Editing a minibinder against a helicase-associated domain protein

The surface covered by the starting binder was a helical patch on a helicase-associated domain-containing protein from Arthrobacter. It combined alanines and larger nonpolar side chains with polar and charged ones, and the 89-residue minibinder lay against it with its first two helices.

Target sequence: MYAAGLTVGEIAEHCHTHDNTVRQHLAVRERHVPGVRAEHDVAIQERAPGWPTTSWRRRLAEAQAFTDTHGRLPGSRGDVSERSLYKWLSAQRKEFRDGALTPAKIVRLDTIGEWRTPAHQGVLDARWNTRLAQLIDYVAQNENMPRWRHHTTGREHTLGVWLHIQHQARLKKTLLPHREADLDAAVPGWRSRE

Starting binder: SLRAIIRLLARMLESMIRVLRELESGKDPREVKEDLEYISEGVEALERYFSRNEAPFRVYGESSEEPNRIRRLIRRARFLIRKLRRRLS

Folding the sequences together gives this model.
């Protein structure tokens, strides 16, 4: 599952054909079968430029251990150890955006989770997710989409404006794909509102 | 779909766990209180939605674990909200 947790309007979206079918490696999370270990072993055997160093692999193992323990990637707020892992992941994200991160590193990073999204994005995702939850409840209760132009309540106005912003983001192609999928799945018909 | 509700609840639980860890690391409780209130509103909205729609899910979903999973997620979310409110009071 690809999740680009970038917020609308702040971070330039990289065009990344990263779906599960790209010739780059499919991320196989939480696998404990030999396939995952075999991928690590193969990476060690290939010593070409850009091959992960022992130090890089150690940092990845630490990030994996953190993720296994906490069910999330390291964030910018935490103890010294967590912040150090966050900074390391931030550097990987920058190299990825710049096209400088090698396929061997991408394959390995994909095993720890949805690392391509900055950790501070979690705050922005929580707010977005809450609005979606409120929209789900509103539509179920009122059997209509909230209106931003002809609203009758403050709640309808708030949700109507929020929904309008999602429509604008979709038209501008800045709505994150997973957010569009969430709206499609949870609020069928949201695209054809008026 | 019920899977979309499950995903959304799971994300809200993750956000609450993040808030708890920030508090454990010494962050000022006032800085996270607004985020907790946002998350609580989202959980409450999903609770209302699920309660209104539970009967249809029971009939068709008798062979499905999704409604039970939603009930468990809501229970966990409410527990964490109570715990965090105590920490923030």
């Amino acid at each position: 599952m690809y999740a680009a947790g970038l917020t609308v309007g702040e971070i330039a979206e990289h065009c990344h054909t990263h779906d599960n079918t790209v010739r780059q490696h499919l991320a196989v999370r939480e696998r404990h079968v030999p396939g995952v270990r075999a991928e690590h072993d193969v990476a060690i055997q290939e010593r070409a430029p850009g091959w992960p160093t022992t130090s890089w692999r150690r940092r990845l193992a630490e990030a994996q251990a953190f993720t296994d323990t906490h069910g999330r990637l390291p964030g910018s707020r935490g103890d010294v150890s967590e912040r150090s892992l966050y900074k390391w992941l931030s550097a990987q994200r920058k190299e990825f955006r710049d096209g400088a991160l090698t396929p061997a590193k991408i394959v390995r990073l994909d095993t720890i989770g949805e690392w391509r999204t900055p950790a501070h994005q979690g705050v922005l995702d929580a707010r977005w997710n809450t609005r979606l939850a409120q929209l789900i409840d509103y539509v179920a209760q009122n059997e209509n989409m909230p209106r931003w132009r002809h609203h009758t309540t403050g709640r309808e106005h708030t949700l109507g404006v929020w929904l309008h912003i999602q429509h604008q983001a979709r038209l501008k192609k800045t709505l994150l794909p997973h957010r569009e999928a969430d709206l499609d799945a949870a609020v069928p018909g949201w695209r054809s509102r008026e | 779909s019920l899977r979309a509700i499950i995903r959304l609840l799971a994300r809200m639980l993750e956000s609450m766990i993040r808030v708890l860890r920030e508090l454990e690391s010494g962050k000022d409780p006032r800085e996270v209180k607004e985020d907790l209130e946002y998350i609580s509103e989202g959980v409450e909205a999903l609770e209302r939605y699920f309660s209104r729609n539970e009967a249809p899910f029971r009939v068709y979903g008798e062979s499905s674990e999704e409604p039970n999973r939603i009930r468990r997620l809501i229970r966990r979310a409410r527990f964490l909200i109570r715990k965090l409110r105590r920490r923030l009071s």

All structures and binding effects here were computed from modelled complexes, not measured. Each variant was built from and compared with the reference, the best design up to that point.

With R11V, R18V, Y38D and A45L, the binder's predicted hold on the target loosened sharply. In the reference, R11 formed a salt bridge with target D182, R18 grazed target G122, the backbone of Y38 hydrogen-bonded to target T130, and A45 sat against target A133 and Q134. The variant could not be placed reliably. Losing the salt bridge or crowding the alanine site may have been responsible, but the edits could not be separated.

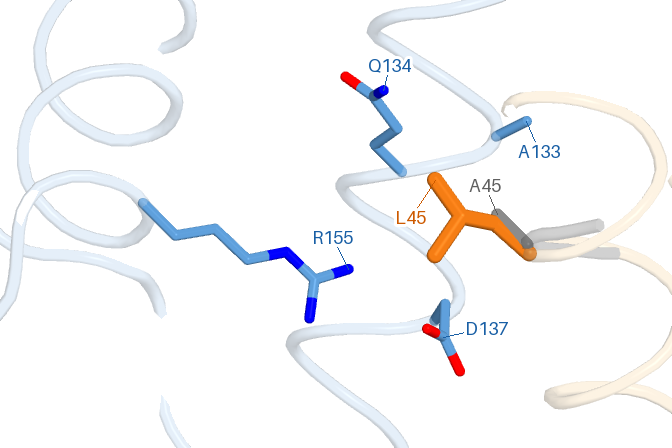
A45L beside target A133, Q134 and D137, with the old side chain gray, the new one orange and target residues blue. Throughout, dashed lines are the polar contacts of just the one model drawn; the text follows the consensus of the predictions, so the two can differ.

The takeaway for L8E and K27R was that predicted binding deteriorated badly. L8, on helix 1, had rested against target N129, L132 and A133, whereas loop residue K27 had no lasting contact. No dependable pose emerged. The likelier cause was the carboxylate at position 8, since burying a charge against a largely nonpolar surface is costly.

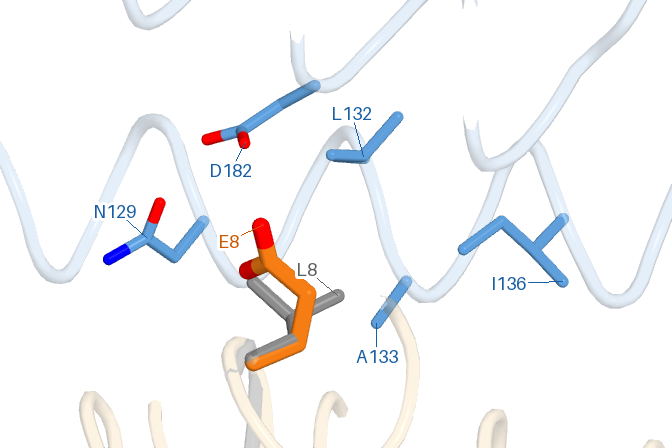
L8E among target N129, L132, A133 and I136.

Next came S1R, E14Q, I39M and Y49K, which greatly hurt predicted binding. S1 had only brushed target A185 and E14 had no steady partner, but on helix 2, I39 met target A126 and Y49 covered target I136 and A140. Lysine would probably replace an aromatic ring poorly on that nonpolar patch, although the variant's placement was too uncertain to show this.

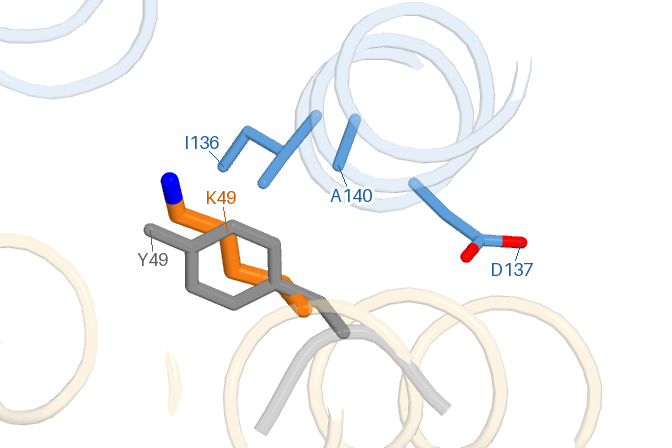
Y49K next to target I136, D137 and A140.

With M12W and Y49K, the modelled grip became much weaker. M12, on helix 1, had leaned on target N129, where a rigid tryptophan might not fit, and the ring at position 49 was again removed. The complex had no trustworthy pose. The recurrence cast suspicion on Y49K without isolating it.

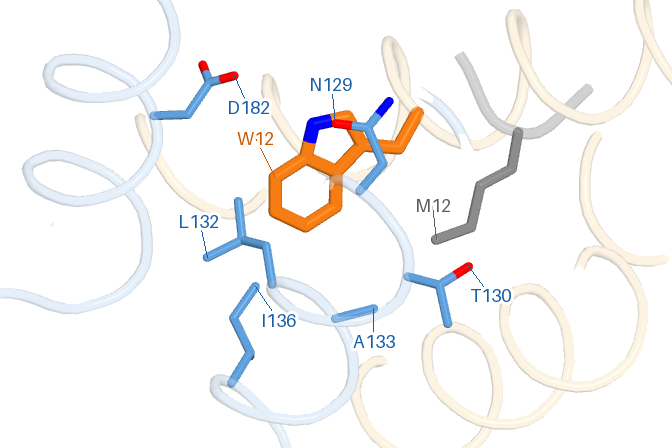
M12W near target N129, T130, L132 and A133.

For R21L, S25V, E41K and R48L, the upshot was a steep fall in predicted binding. R21 and S25 had no stable contacts, E41 lightly touched target T130 and Q134, and R48 paired with target D137 while lying near the like charge of target R155. Leucine could not keep that salt bridge, but without a reliable pose the cause of the decline stayed open.

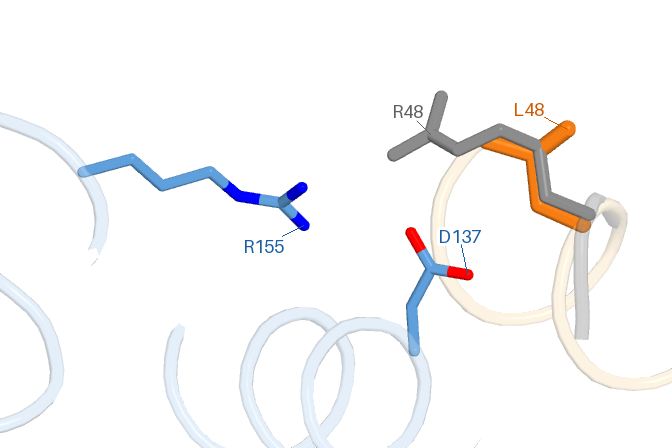
R48L with target D137 and R155.

The next variant carried K33R, R52K, R72E and K83E, and left predicted binding about the same. Only R52, on helix 2, had engaged the target, through a salt bridge to D137, a hydrogen bond to its backbone and packing against Q141. Lysine merely skimmed target Q141, while a shift in pose brought binder R18 against target G122. The arginine's contacts seemed dispensable or compensated here. The starting design remained the reference.

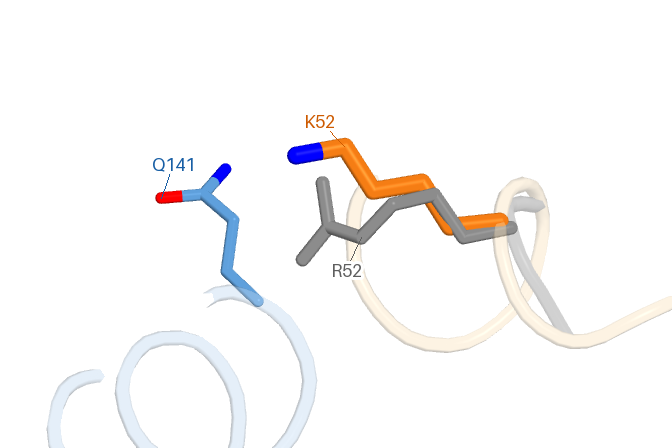
R52K beside target Q141.

With A4S and L8M, the expected hold slackened greatly. Both sites lay on helix 1, A4 against target A185 and A186, and L8 against target N129, L132 and A133. No convincing pose was found. Serine would bring a hydroxyl to a nonpolar spot and methionine would exchange a branched side chain for a more flexible one, so either could have disturbed the fit.

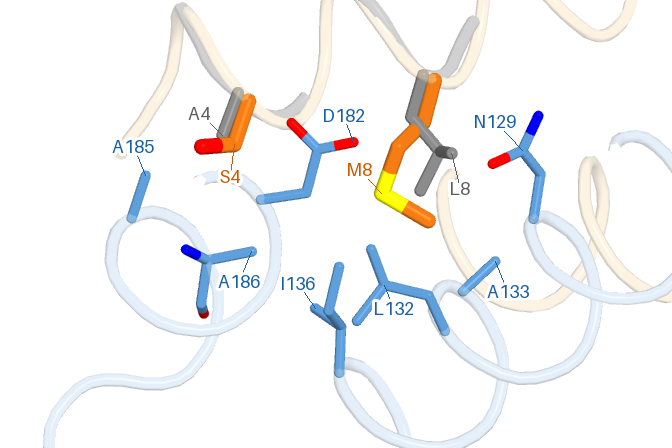
L8M and A4S with target N129, L132, A133, A185 and A186.

The finding for E22L and A45Y was much poorer predicted binding. L22 made only glancing contact with target H120 and V123. Y45 kept the alanine's contacts with target A133 and Q134 and also reached D137. The pose moved, R18 and E41 gained packing, and R48 lost its bridge to target D137. Taken with the A45L variant, this suggested limited room at position 45.

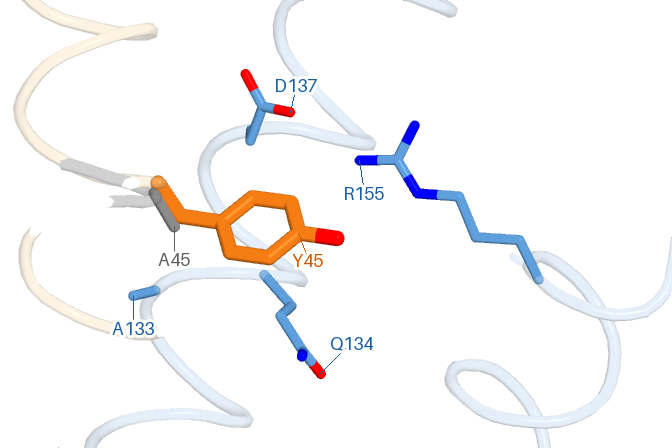
A45Y against target A133, Q134 and D137.

Then came R48A and L80F, which helped predicted binding. Alanine gave up the salt bridge to target D137, scarcely reaching it, but also removed the positive charge near target R155. Position 80, on helix 3, had no steady target contact before or after. The pose shifted, and binder R3, I6 and A10 met another region of the target at Q64, D68 and H70, respectively. That added surface may explain the gain, though neither edit could be credited alone. Both were carried into the new reference.

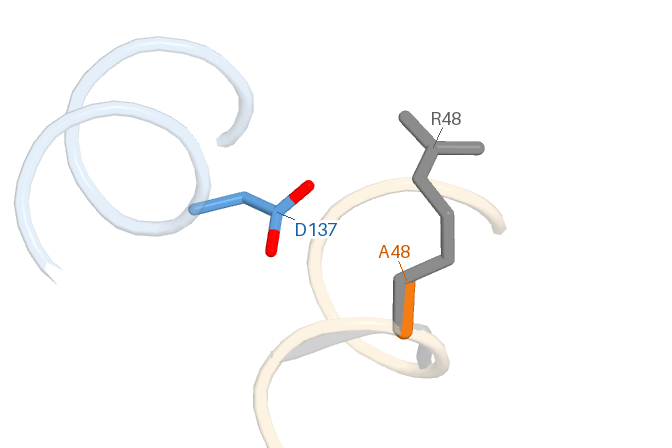
R48A beside target D137.

With S15D and Y38M, the computed hold was essentially unchanged. On helix 1, S15 had hydrogen-bonded to the backbone of target L124, while D15 lay against target A126 and bonded to N129. M38 preserved the tyrosine's packing on target A126 and R127 and its hydrogen bond to T130, which used the binder backbone and so needed no ring. R3 and R11 lost some packing as the pose moved. Gains and losses apparently balanced, and the reference stood.

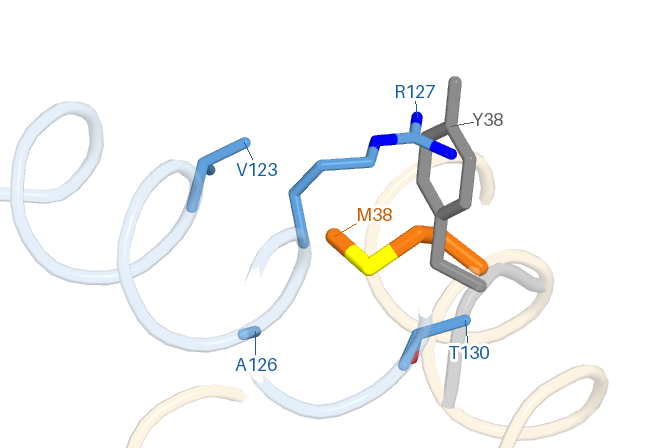
Y38M with target V123, A126, R127 and T130.

The takeaway for R3N, L8S, E14T and R69N was a large loss of predicted binding. R3 had engaged target Q64 and D68, E14 target H70 and L124, and R69, on helix 3, target D68. None of their replacements kept a steady contact. S8 traded the leucine's packing for a hydrogen bond to target D182, and A4 left target A185 and A186. The new polar contact probably could not repay so much lost interface.

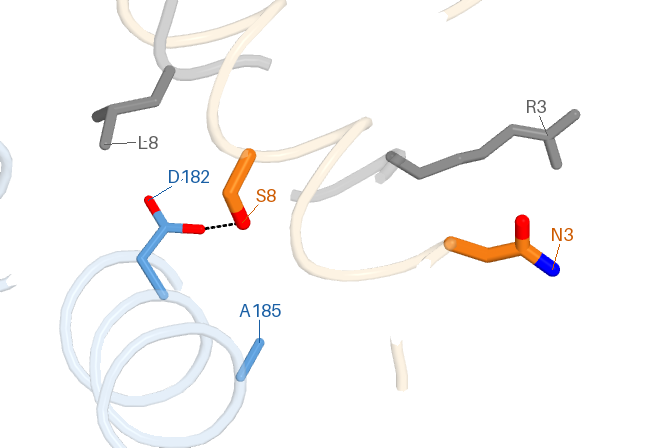
L8S and R3N with target D182 and A185.

R7D and L46Y followed, and severely hurt predicted binding. R7 had made only light contacts, and D7 kept none. On helix 2, Y46 retained the leucine's contact with target A133 and added a hydrogen bond to the backbone of target N129. L8, M12 and M16 gained packing in the shifted pose, but S1 and A4 lost target A185 and R3 lost its packing on target Q64. The larger ring, or an acid facing an acidic part of the target, may have displaced the start of helix 1.

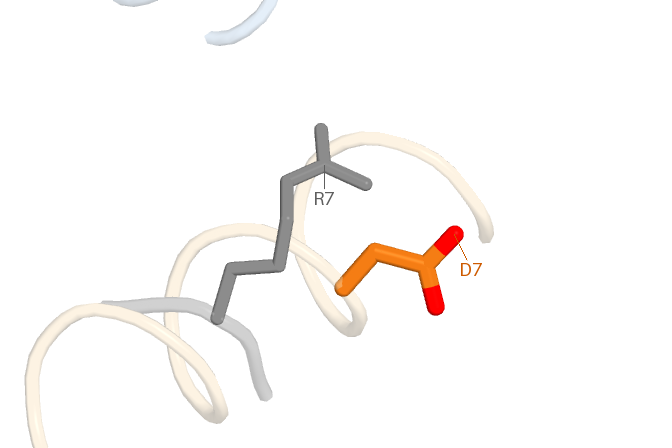
R7D, with no target residue close enough to be drawn.

With E14K and R52E, the predicted hold weakened drastically. Both edits reversed a charge. E14 had hydrogen-bonded to target H70 and touched target L124, while R52 had paired with target D137. Glutamate would be expected to repel that aspartate, unlike the lysine tolerated earlier. The variant had no reliable pose, however, and E14K could also have contributed.

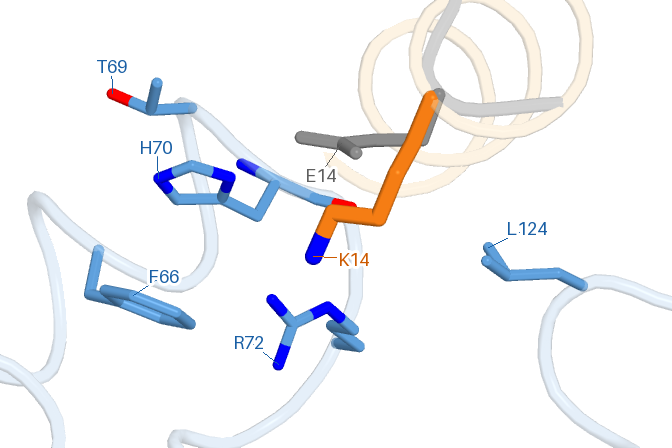
E14K near target F66, T69, H70, R72 and L124.

For S1M, S15D, Y38M and A48R, the result was improved predicted binding. At the N terminus, M1 rested on target A186 in place of the serine's backbone hydrogen bond to target A185. D15 and M38 made the same contacts as in their earlier variant, and R48 recovered its bridge to target D137, again near target R155. The pose shifted, with R7 bridging to target D182 and R18 engaging target G122, while packing on target Q64, D68 and I136 was lost. Because S15D and Y38M had been neutral together, the gain seemed to need S1M, A48R or both. All four edits passed into the reference.

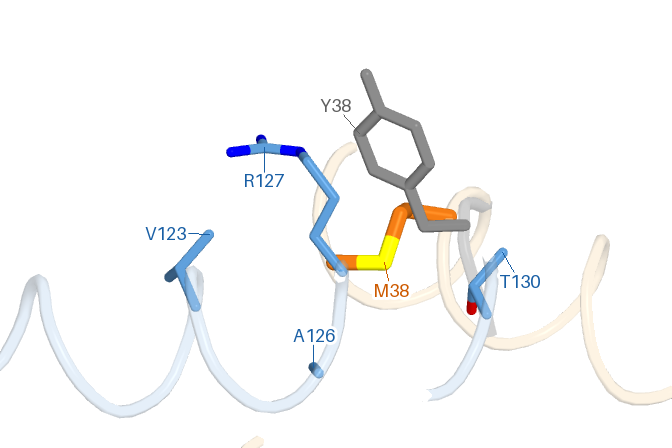
Y38M alongside target V123, A126, R127 and T130.

Next were A4I and M16L, which strengthened predicted binding. On helix 1, A4 had touched target A185, whereas isoleucine spread across target D182, A185 and A186. Position 16 had no steady contact in either form. As the pose adjusted, I5 regained target I136, L8 lost target A133, and D15 lost target A126 and N129. Fuller nonpolar packing at position 4 was a plausible explanation, although an indirect effect of M16L could not be excluded. Both edits were kept.

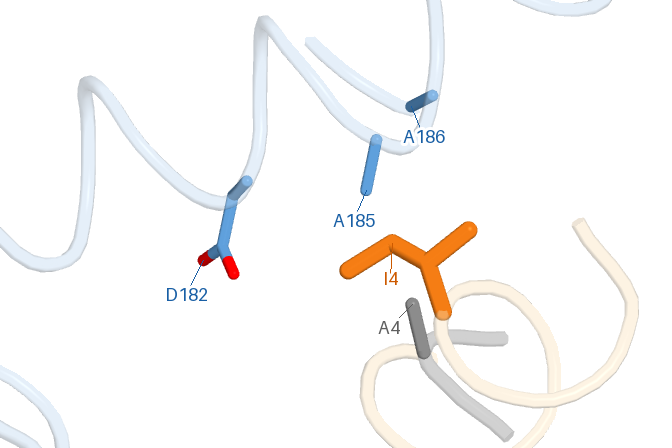
A4I against target D182, A185 and A186.

That variant was the best overall, with far better predicted binding than the start. It carried S1M, A4I, S15D, M16L, Y38M and L80F, and position 48 had returned to arginine.

Final binder: MLRIIIRLLARMLEDLIRVLRELESGKDPREVKEDLEMISEGVEALERYFSRNEAPFRVYGESSEEPNRIRRLIRRARFFIRKLRRRLS

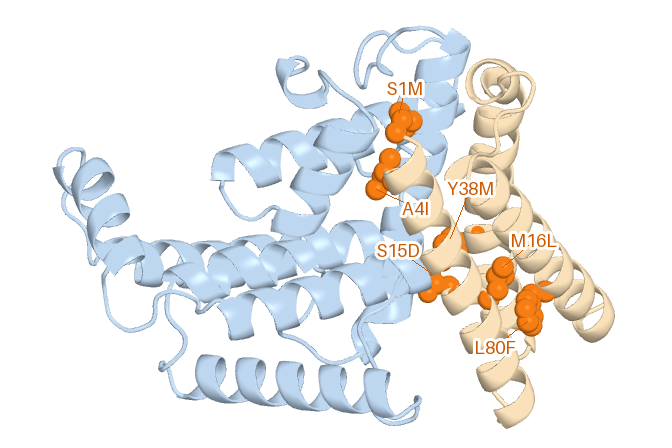
The whole final complex, with the target pale blue, the binder pale orange and side chains that differ from the start as orange spheres.

The predictions favored a nonpolar face on helix 1: M1 and I4 over the target's A185 and A186 patch, I5 on target I136, L8 on target N129 and L132, and M12 on target N129. On helix 2 they favored a small residue at 45 and leucine at 46, both against target A133, and tyrosine at 49 over target I136 and A140. Position 38 accepted tyrosine or methionine. Positive side chains bordered this packing, with R7 and R11 at target D182 and R48 and R52 at target D137, although alanine at 48 and lysine at 52 were each tolerated in one setting.

The predictions disfavored variants that replaced L8, enlarged positions 12, 45 or 46, put lysine at 49, or placed acids at 7 or 52. Each of those edits came with others, so they marked likely hazards rather than isolated causes.